Substitutions in a minibinder directed at a hemerythrin-like domain

The surface covered by the binder lay mostly on helices of the target, a hemerythrin-like domain-containing protein from Oxalobacteraceae, and extended onto an adjoining loop. It mixed small and bulky nonpolar residues with polar and charged ones. All structures and binding outcomes described here were computed, not measured.

Target sequence: MQAVKWSPEMSVGVAAMDDAHRALLEELSRLGAAPDDQFATGFLALIAAVERDFRNEEELMEQIDFPALRCHREQHARALSGLHHVAPRVMRGDLAAGREAAKLLPQWFLVHLSTMDVALAAALDAAGLLTQ

Starting 72-residue binder: MKRERLIEMIDVEYRWYYFKYGDDFSDDEEEEVKLLFEITKDIFEFLKLMYGVNEEEFKEAIREYVRQKLAQ

Folding the sequences together gives this model.
């Protein structure tokens, strides 16, 4: 399986978003390499990282009254819903479900980042918030 | 927005849906297009608002995706 690693091309130009995206990709990479006896703990850490990234982005969208806030928040909720669906299964020892989610999420995340998060970053730039 | 990019967005959303609810892909192209449009409705609203994608463009991308899946 090919791990997704942070690269400069993934930067949206908003430090808080870039930092959270890098941290999320680091958690995904760590989880992909985790042995079975560490996977469940890593999966919960991944969920926390995703929740933090989404919360930060939604706060930024609220600050600027972002036109696509509802659609963007709904996509965040769908991703979290999938992770929360799988989490109890992972905690009961069904690691295959968790490993499949960990393979799908980077692919979803790259599309989300390069479409929805880029649009948010552009709106933040227009509102004068890129560096603050 | 290019057709290939729209299909990529549809594909990742479909795969996430399948992961959660299981694959029940029908042989009926029309029914699958309707299902996928409902699954991806928030993506379409985003694309319309931020990139000016119209409904016909998005539905054609869905049709192309469904036909690709049925050919497999």
């Amino acid at each position: 399986m090919q791990a997704v690693k942070w690269s400069p091309e993934m930067s949206v130009g908003v430090a808080a978003m870039d930092d959270a995206h890098r941290a999320l990709l680091e958690e995904l990479s760590r989880l992909g390499a985790a042995p079975d006896d560490q996977f469940a703990t890593g999966f919960l850490a991944l969920i926390a990282a995703v929740e933090r990234d989404f919360r930060n982005e939604e706060e930024l969208m609220e600050q600027i009254d972002f036109p696509a806030l509802r659609c963007h928040r709904e996509q965040h909720a769908r991703a979290l819903s999938g992770l929360h669906h799988v989490a109890p299964r992972v905690m009961r020892g069904d690691l295959a479900a968790g490993r499949e989610a960990a393979k799908l999420l980077p692919q979803w995340f790259l599309v989300h980042l390069s479409t929805m998060d880029v649009a948010l970053a552009a709106a933040l730039d227009a509102a004068g918030l890129l560096t603050q | 927005m290019k057709r290939e990019r729209l299909i990529e967005m549809i594909d990742v959303e479909y795969r996430w849906y399948y992961f959660k609810y299981g694959d029940d892909f029908s042989d009926d192209e029309e029914e699958e297009v309707k299902l996928l449009f409902e699954i991806t409705k928030d993506i379409f609203e985003f694309l319309k608002l931020m990139y000016g994608v119209n409904e016909e463009e998005f539905k054609e991308a869905i049709r192309e995706y469904v036909r690709q899946k049925l050919a497999q």

On the binder's first helix, M9 and V12 rested against target V111, E13 formed a salt bridge with target R78, and W16 and F19 covered a largely nonpolar patch around target L104. The second helix ran from target R78 toward the loop, where binder F46, L49 and M50 met target A68.

The W16F mutant, modelled with the target, was seemingly a weaker binder than the starting design. The tryptophan had packed against target A79, G82, L83, L104 and L105 and hydrogen-bonded to the R78 backbone. Phenylalanine is smaller and lacks the indole NH, which may explain the decline, although the mutant could not be placed reliably.

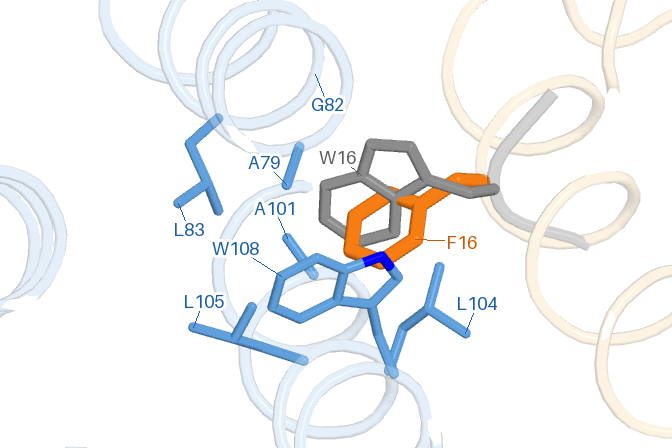
W16F near target A79, L83 and L105, with the old side chain gray, the new one orange and target residues blue. Throughout, dashed lines are the polar contacts of just the one model drawn; the description keeps to bonds found in a majority of the models.

Per the model, M9I with F19I probably left recognition of the target intact, and the starting design remained the current lead. I9 kept target V111 but lost T115, while I19 kept target E100, A101 and L104 but lost V86. New packing elsewhere, including binder W16 against target W108, may have compensated.

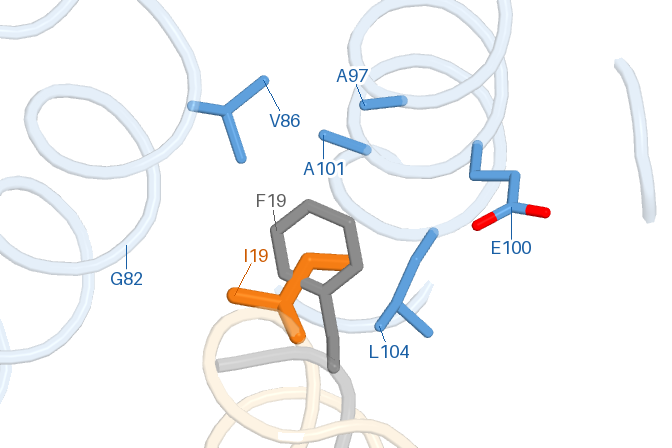
F19I near target V86, E100, A101 and L104.

The E13T mutant was predicted to be a weaker binder than the current lead. Threonine is short and neutral, so it could not reproduce the salt bridge to target R78. That loss was the likely cause, though no dependable structure was obtained.

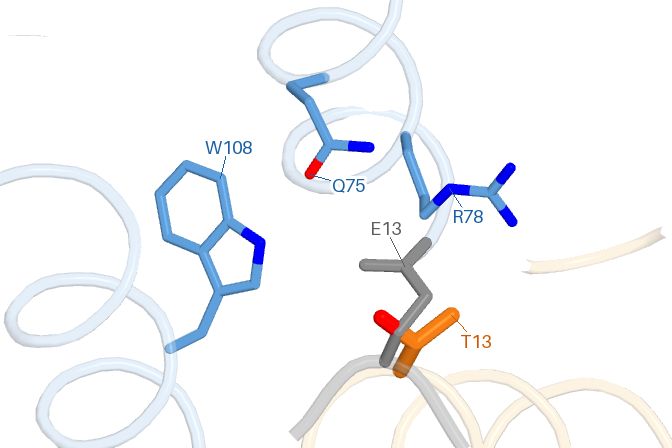
E13T near target Q75, R78 and W108.

For V12I, the model expected binding to fall. Both side chains touched target W108 and V111, but binder W16 lost its hydrogen bond to target R78, and binder F19 left target L104. The extra carbon may have displaced a closely fitted helix.

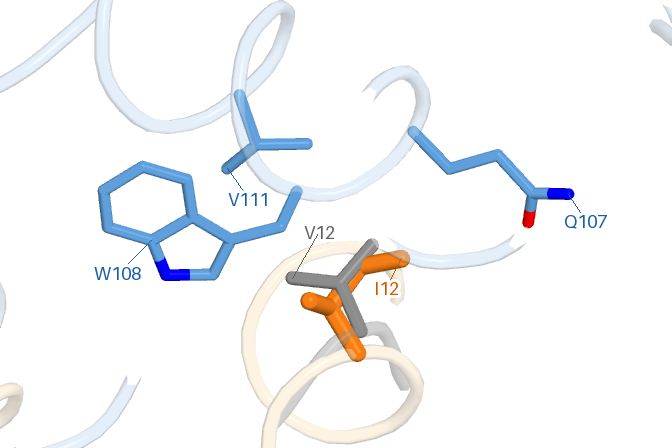
V12I near target Q107, W108 and V111.

Relative to the current lead, F46K greatly weakened the predicted association. On the second helix, F46 had lain against target A68, T115, M116 and A119. Burying a charged amine in this mostly nonpolar site was probably costly, but the mutant's position on the target was uncertain.

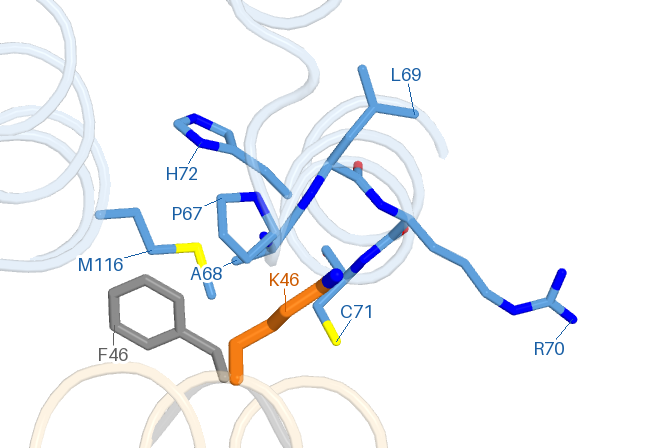
F46K, overlaid on the earlier design's pose, near target A68, C71 and M116.

With F19S in place, the binder was expected to hold the target more loosely. The complex could not be modelled with confidence, but a small polar serine presumably could not replace the ring that had covered target V86, E100, A101 and L104.

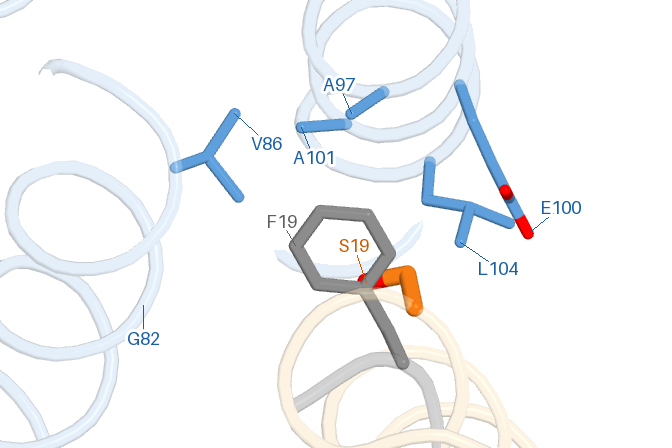
F19S near target V86, E100, A101 and L104.

Modelled in complex with the target, the F19N mutant also seemed a weaker binder. Asparagine reached target E100 and L104 but not V86 or A101, again suggesting that this site preferred a sizeable nonpolar group.

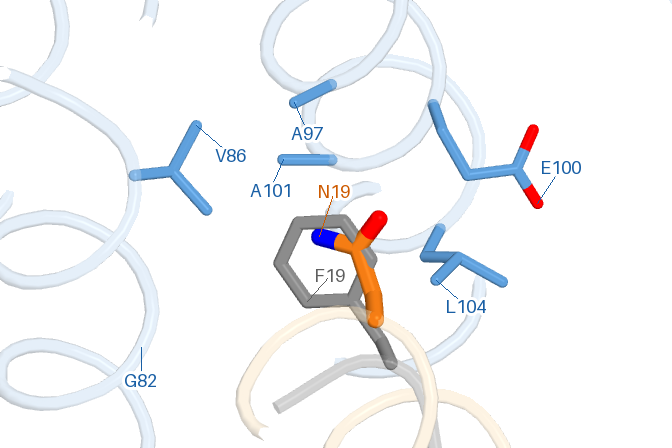
F19N near target V86, E100, A101 and L104.

According to the model, M9I with F19S probably impaired recognition. I9 again lost target T115, and S19 only grazed target E100 and L104. Serine was the likelier cause, since it had been unfavorable alone and M9I had been tolerated alongside F19I.

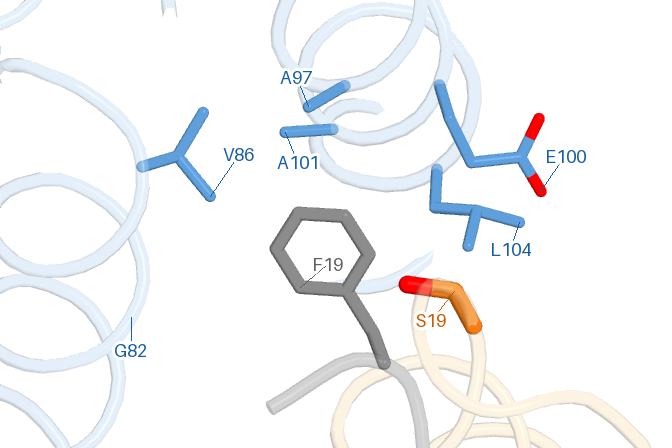
F19S beside target V86, A97, E100 and L104.

The E13D and F46H double mutant was predicted to be a stronger binder and became the current lead. The shorter D13 kept the salt bridge to target R78 and also packed against that residue, as did binder W16. H46 retained target M116 and exchanged A68, T115 and A119 for C71, which binder E45 now touched as well. Keeping an acid and a ring in more compact forms may have improved the fit, but neither substitution was tested alone.

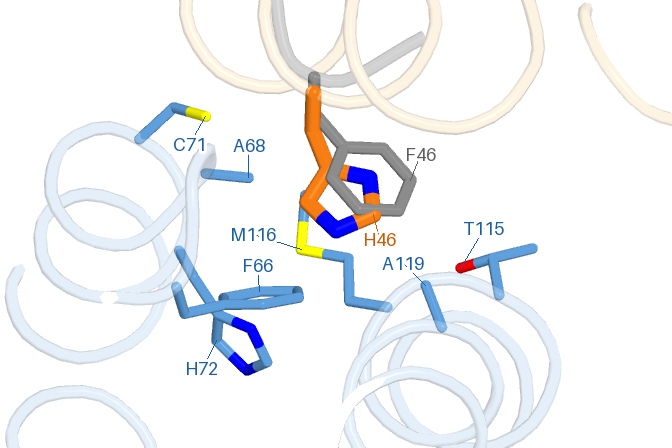
F46H near target A68, C71, T115, M116 and A119.

For W16F on this new background, binding was expected to fall. Phenylalanine touched target L83, L104, L105 and W108, but gave up the R78 backbone hydrogen bond and the packing on R78, A79, G82 and A101. The smaller ring apparently could not span the patch.

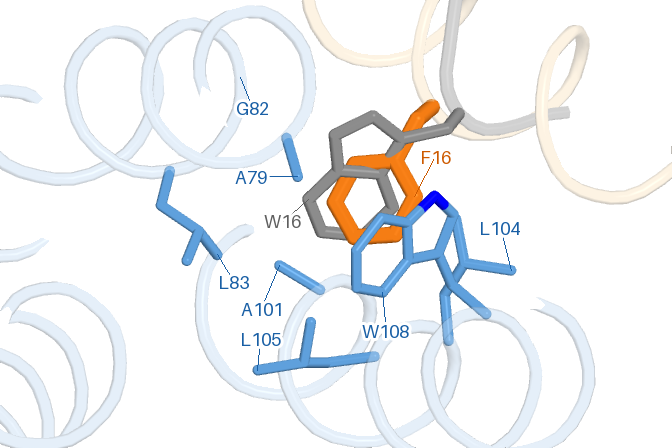
W16F among target A79, G82, L83, L104 and W108.

Compared with the current lead, K20V strengthened the modelled association and was carried forward. On the first helix, lysine had hydrogen-bonded to target S81 and leaned on H85. Valine gave up the S81 bond, packed against target G82 and H85, and made a backbone hydrogen bond to H85. A compact nonpolar group plausibly suited the space over glycine better than a long, flexible, charged one.

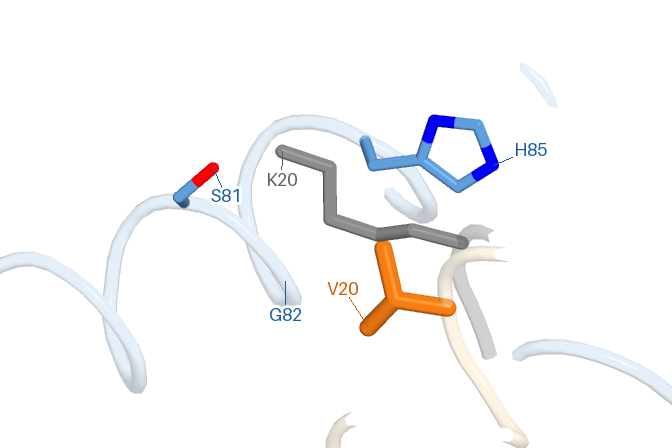
K20V near target S81, G82 and H85.

Once V12I and Y51N were introduced, the binder was predicted to bind far more loosely. I12 added target Q107 to its contacts with W108 and V111. On the second helix, Y51 had hydrogen-bonded to the backbone of target T115 and packed against A119, whereas N51 made no lasting contact. V12I had been unfavorable alone, so both substitutions may have contributed.

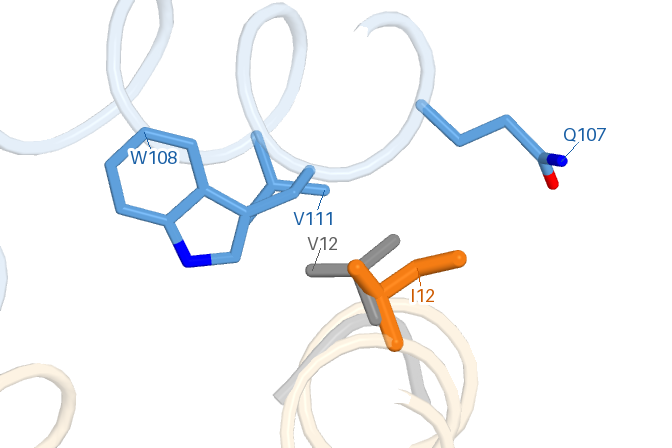
V12I beside target Q107, W108 and V111.

The modelled E38D mutant seemed no different as a binder and was not retained. Neither acid engaged the target consistently from this second-helix position, so shortening it presumably mattered little.

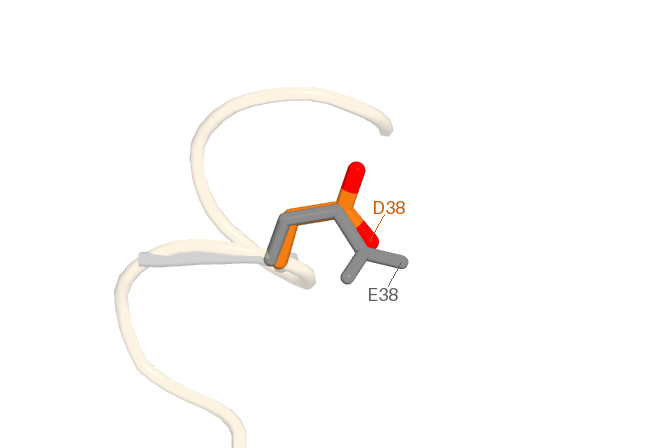
E38D, with no target residue near enough to be drawn.

Per the model, F19W with H46V probably impaired recognition severely. F19 had covered the patch around target V86 and A101, and H46 had touched target A68, C71 and M116. Tryptophan may have crowded the first site and valine underfilled the second, but the mutant had no reliable structure and the effects could not be separated.

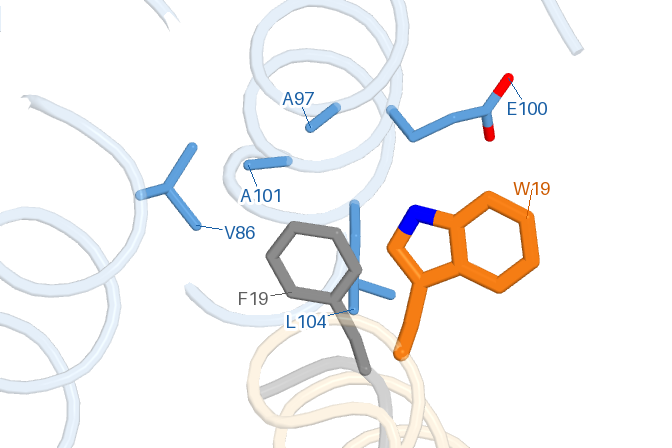
F19W near target V86, A97, A101 and L104.

The D42P mutant was computed to be a stronger binder than the current lead and replaced it. Aspartate had lain against target C71, E74 and Q75, whereas proline lay against E74, Q75 and R78. Binder E38 gained a backbone hydrogen bond to target R78, and binder F19 and I43 reached target A97 and M116, respectively. Some packing by binder H46 and M50 was lost, as was the D13 salt bridge. Proline often disrupts helices, but here it may have helped by removing a negative charge beside target E74 or by reseating the second helix.

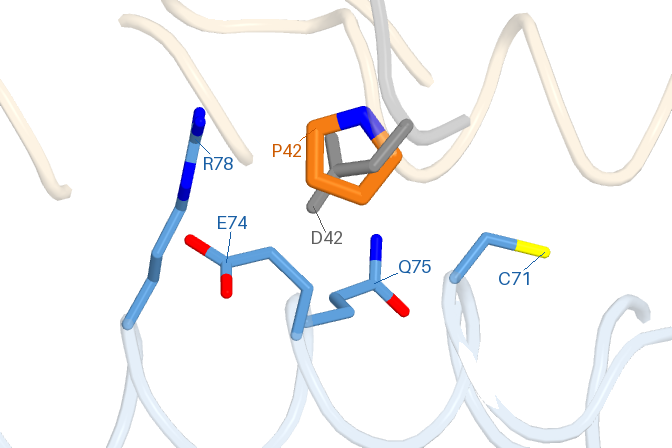
D42P near target C71, E74, Q75 and R78.

For W16F in the proline-containing lead, the model expected binding to drop. Tryptophan had covered target G82, L83, A101, L104 and L105, while phenylalanine met only A79 and L83. W16 no longer hydrogen-bonded to target R78 in this lead, which pointed to its breadth as the main advantage.

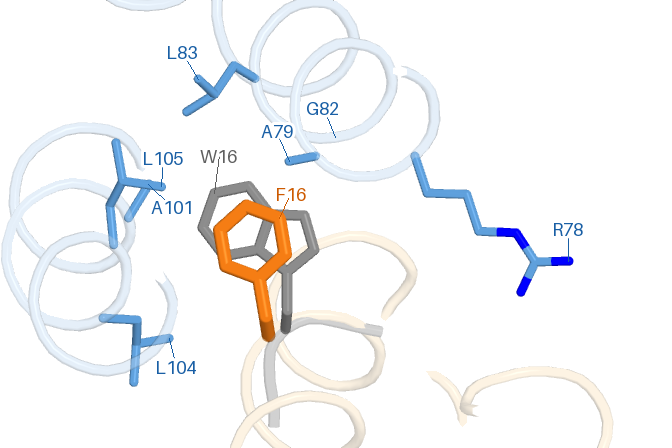
W16F near target A79, L83, A101, L104 and L105.

Relative to the current lead, Y21E with I39L weakened the predicted association. Y21, on the first helix, had only brushed target S81, and E21 made no persistent contact. L39 preserved the backbone hydrogen bond to target R78, but binder E38 lost its own, and binder I43 shifted from target M116 to Q75. The second helix may have moved, although the contacts did not clearly implicate either substitution.

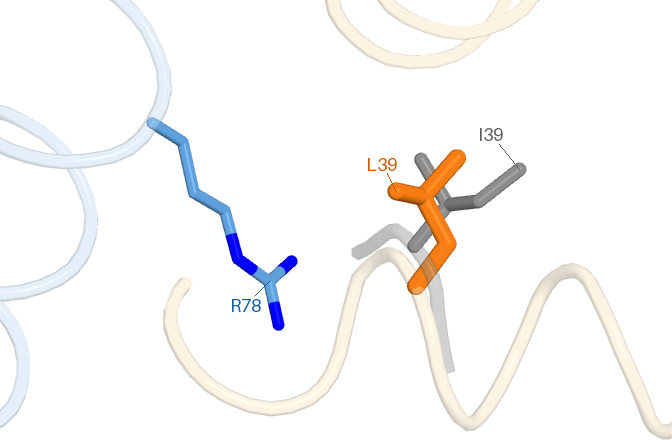
I39L near target R78.

With W16Y and P42R in place, the binder was expected to bind much more loosely. Tyrosine hydrogen-bonded to the backbones of target A79 and L83 but no longer covered A101, L104 or L105. R42 touched target E74 and brought its positive charge close to target R78. Lost nonpolar packing and charge repulsion could both have contributed.

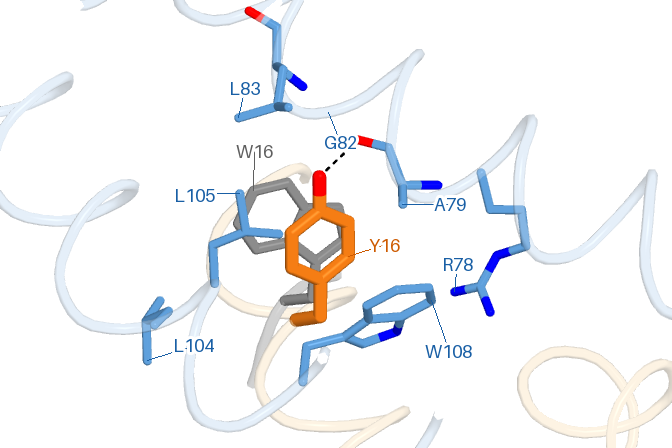
W16Y near target A79, G82, L83 and W108.

The E38D mutant of the proline-containing lead, modelled with the target, appeared to bind as before and was not kept. Residue 38 bonded to target R78 through its backbone, which either acid could supply.

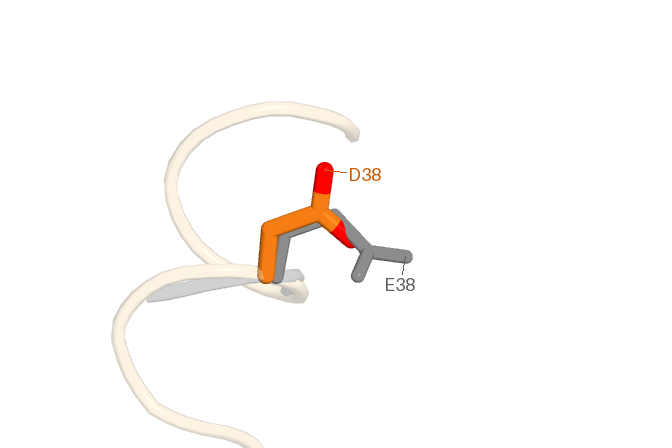
E38D, with no target residue within drawing distance.

The best design overall carried E13D, K20V, D42P and F46H. Its interface was modelled with confidence, and it was predicted to bind far better than the starting design.

Final sequence: MKRERLIEMIDVDYRWYYFVYGDDFSDDEEEEVKLLFEITKPIFEHLKLMYGVNEEEFKEAIREYVRQKLAQ

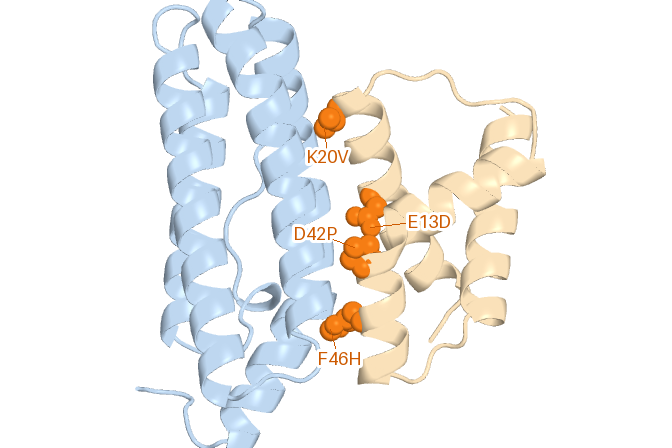
The final complex, with the target pale blue, the binder pale orange and side chains that differ from the start as orange spheres.

On the binder's first helix, the predictions favored broad, closely fitted nonpolar packing: tryptophan at 16 over target G82, L83, L104 and L105, valine at 12 against target W108 and V111, and valine at 20 beside target H85. Position 19 suited phenylalanine, with isoleucine tolerated alongside M9I. An acid at 13 was preferred to threonine, although D13 finally hydrogen-bonded to target W108 instead of pairing with R78. On the second helix, they favored proline at 42, backbone hydrogen bonds from 38 and 39 to target R78, a ring at 46 against target M116 and, less certainly, tyrosine at 51. They argued against smaller rings at 16, small polar residues at 19, extra bulk at 12 and lysine at 46, and, on the evidence of a double mutant only, against placing a positive charge beside target R78.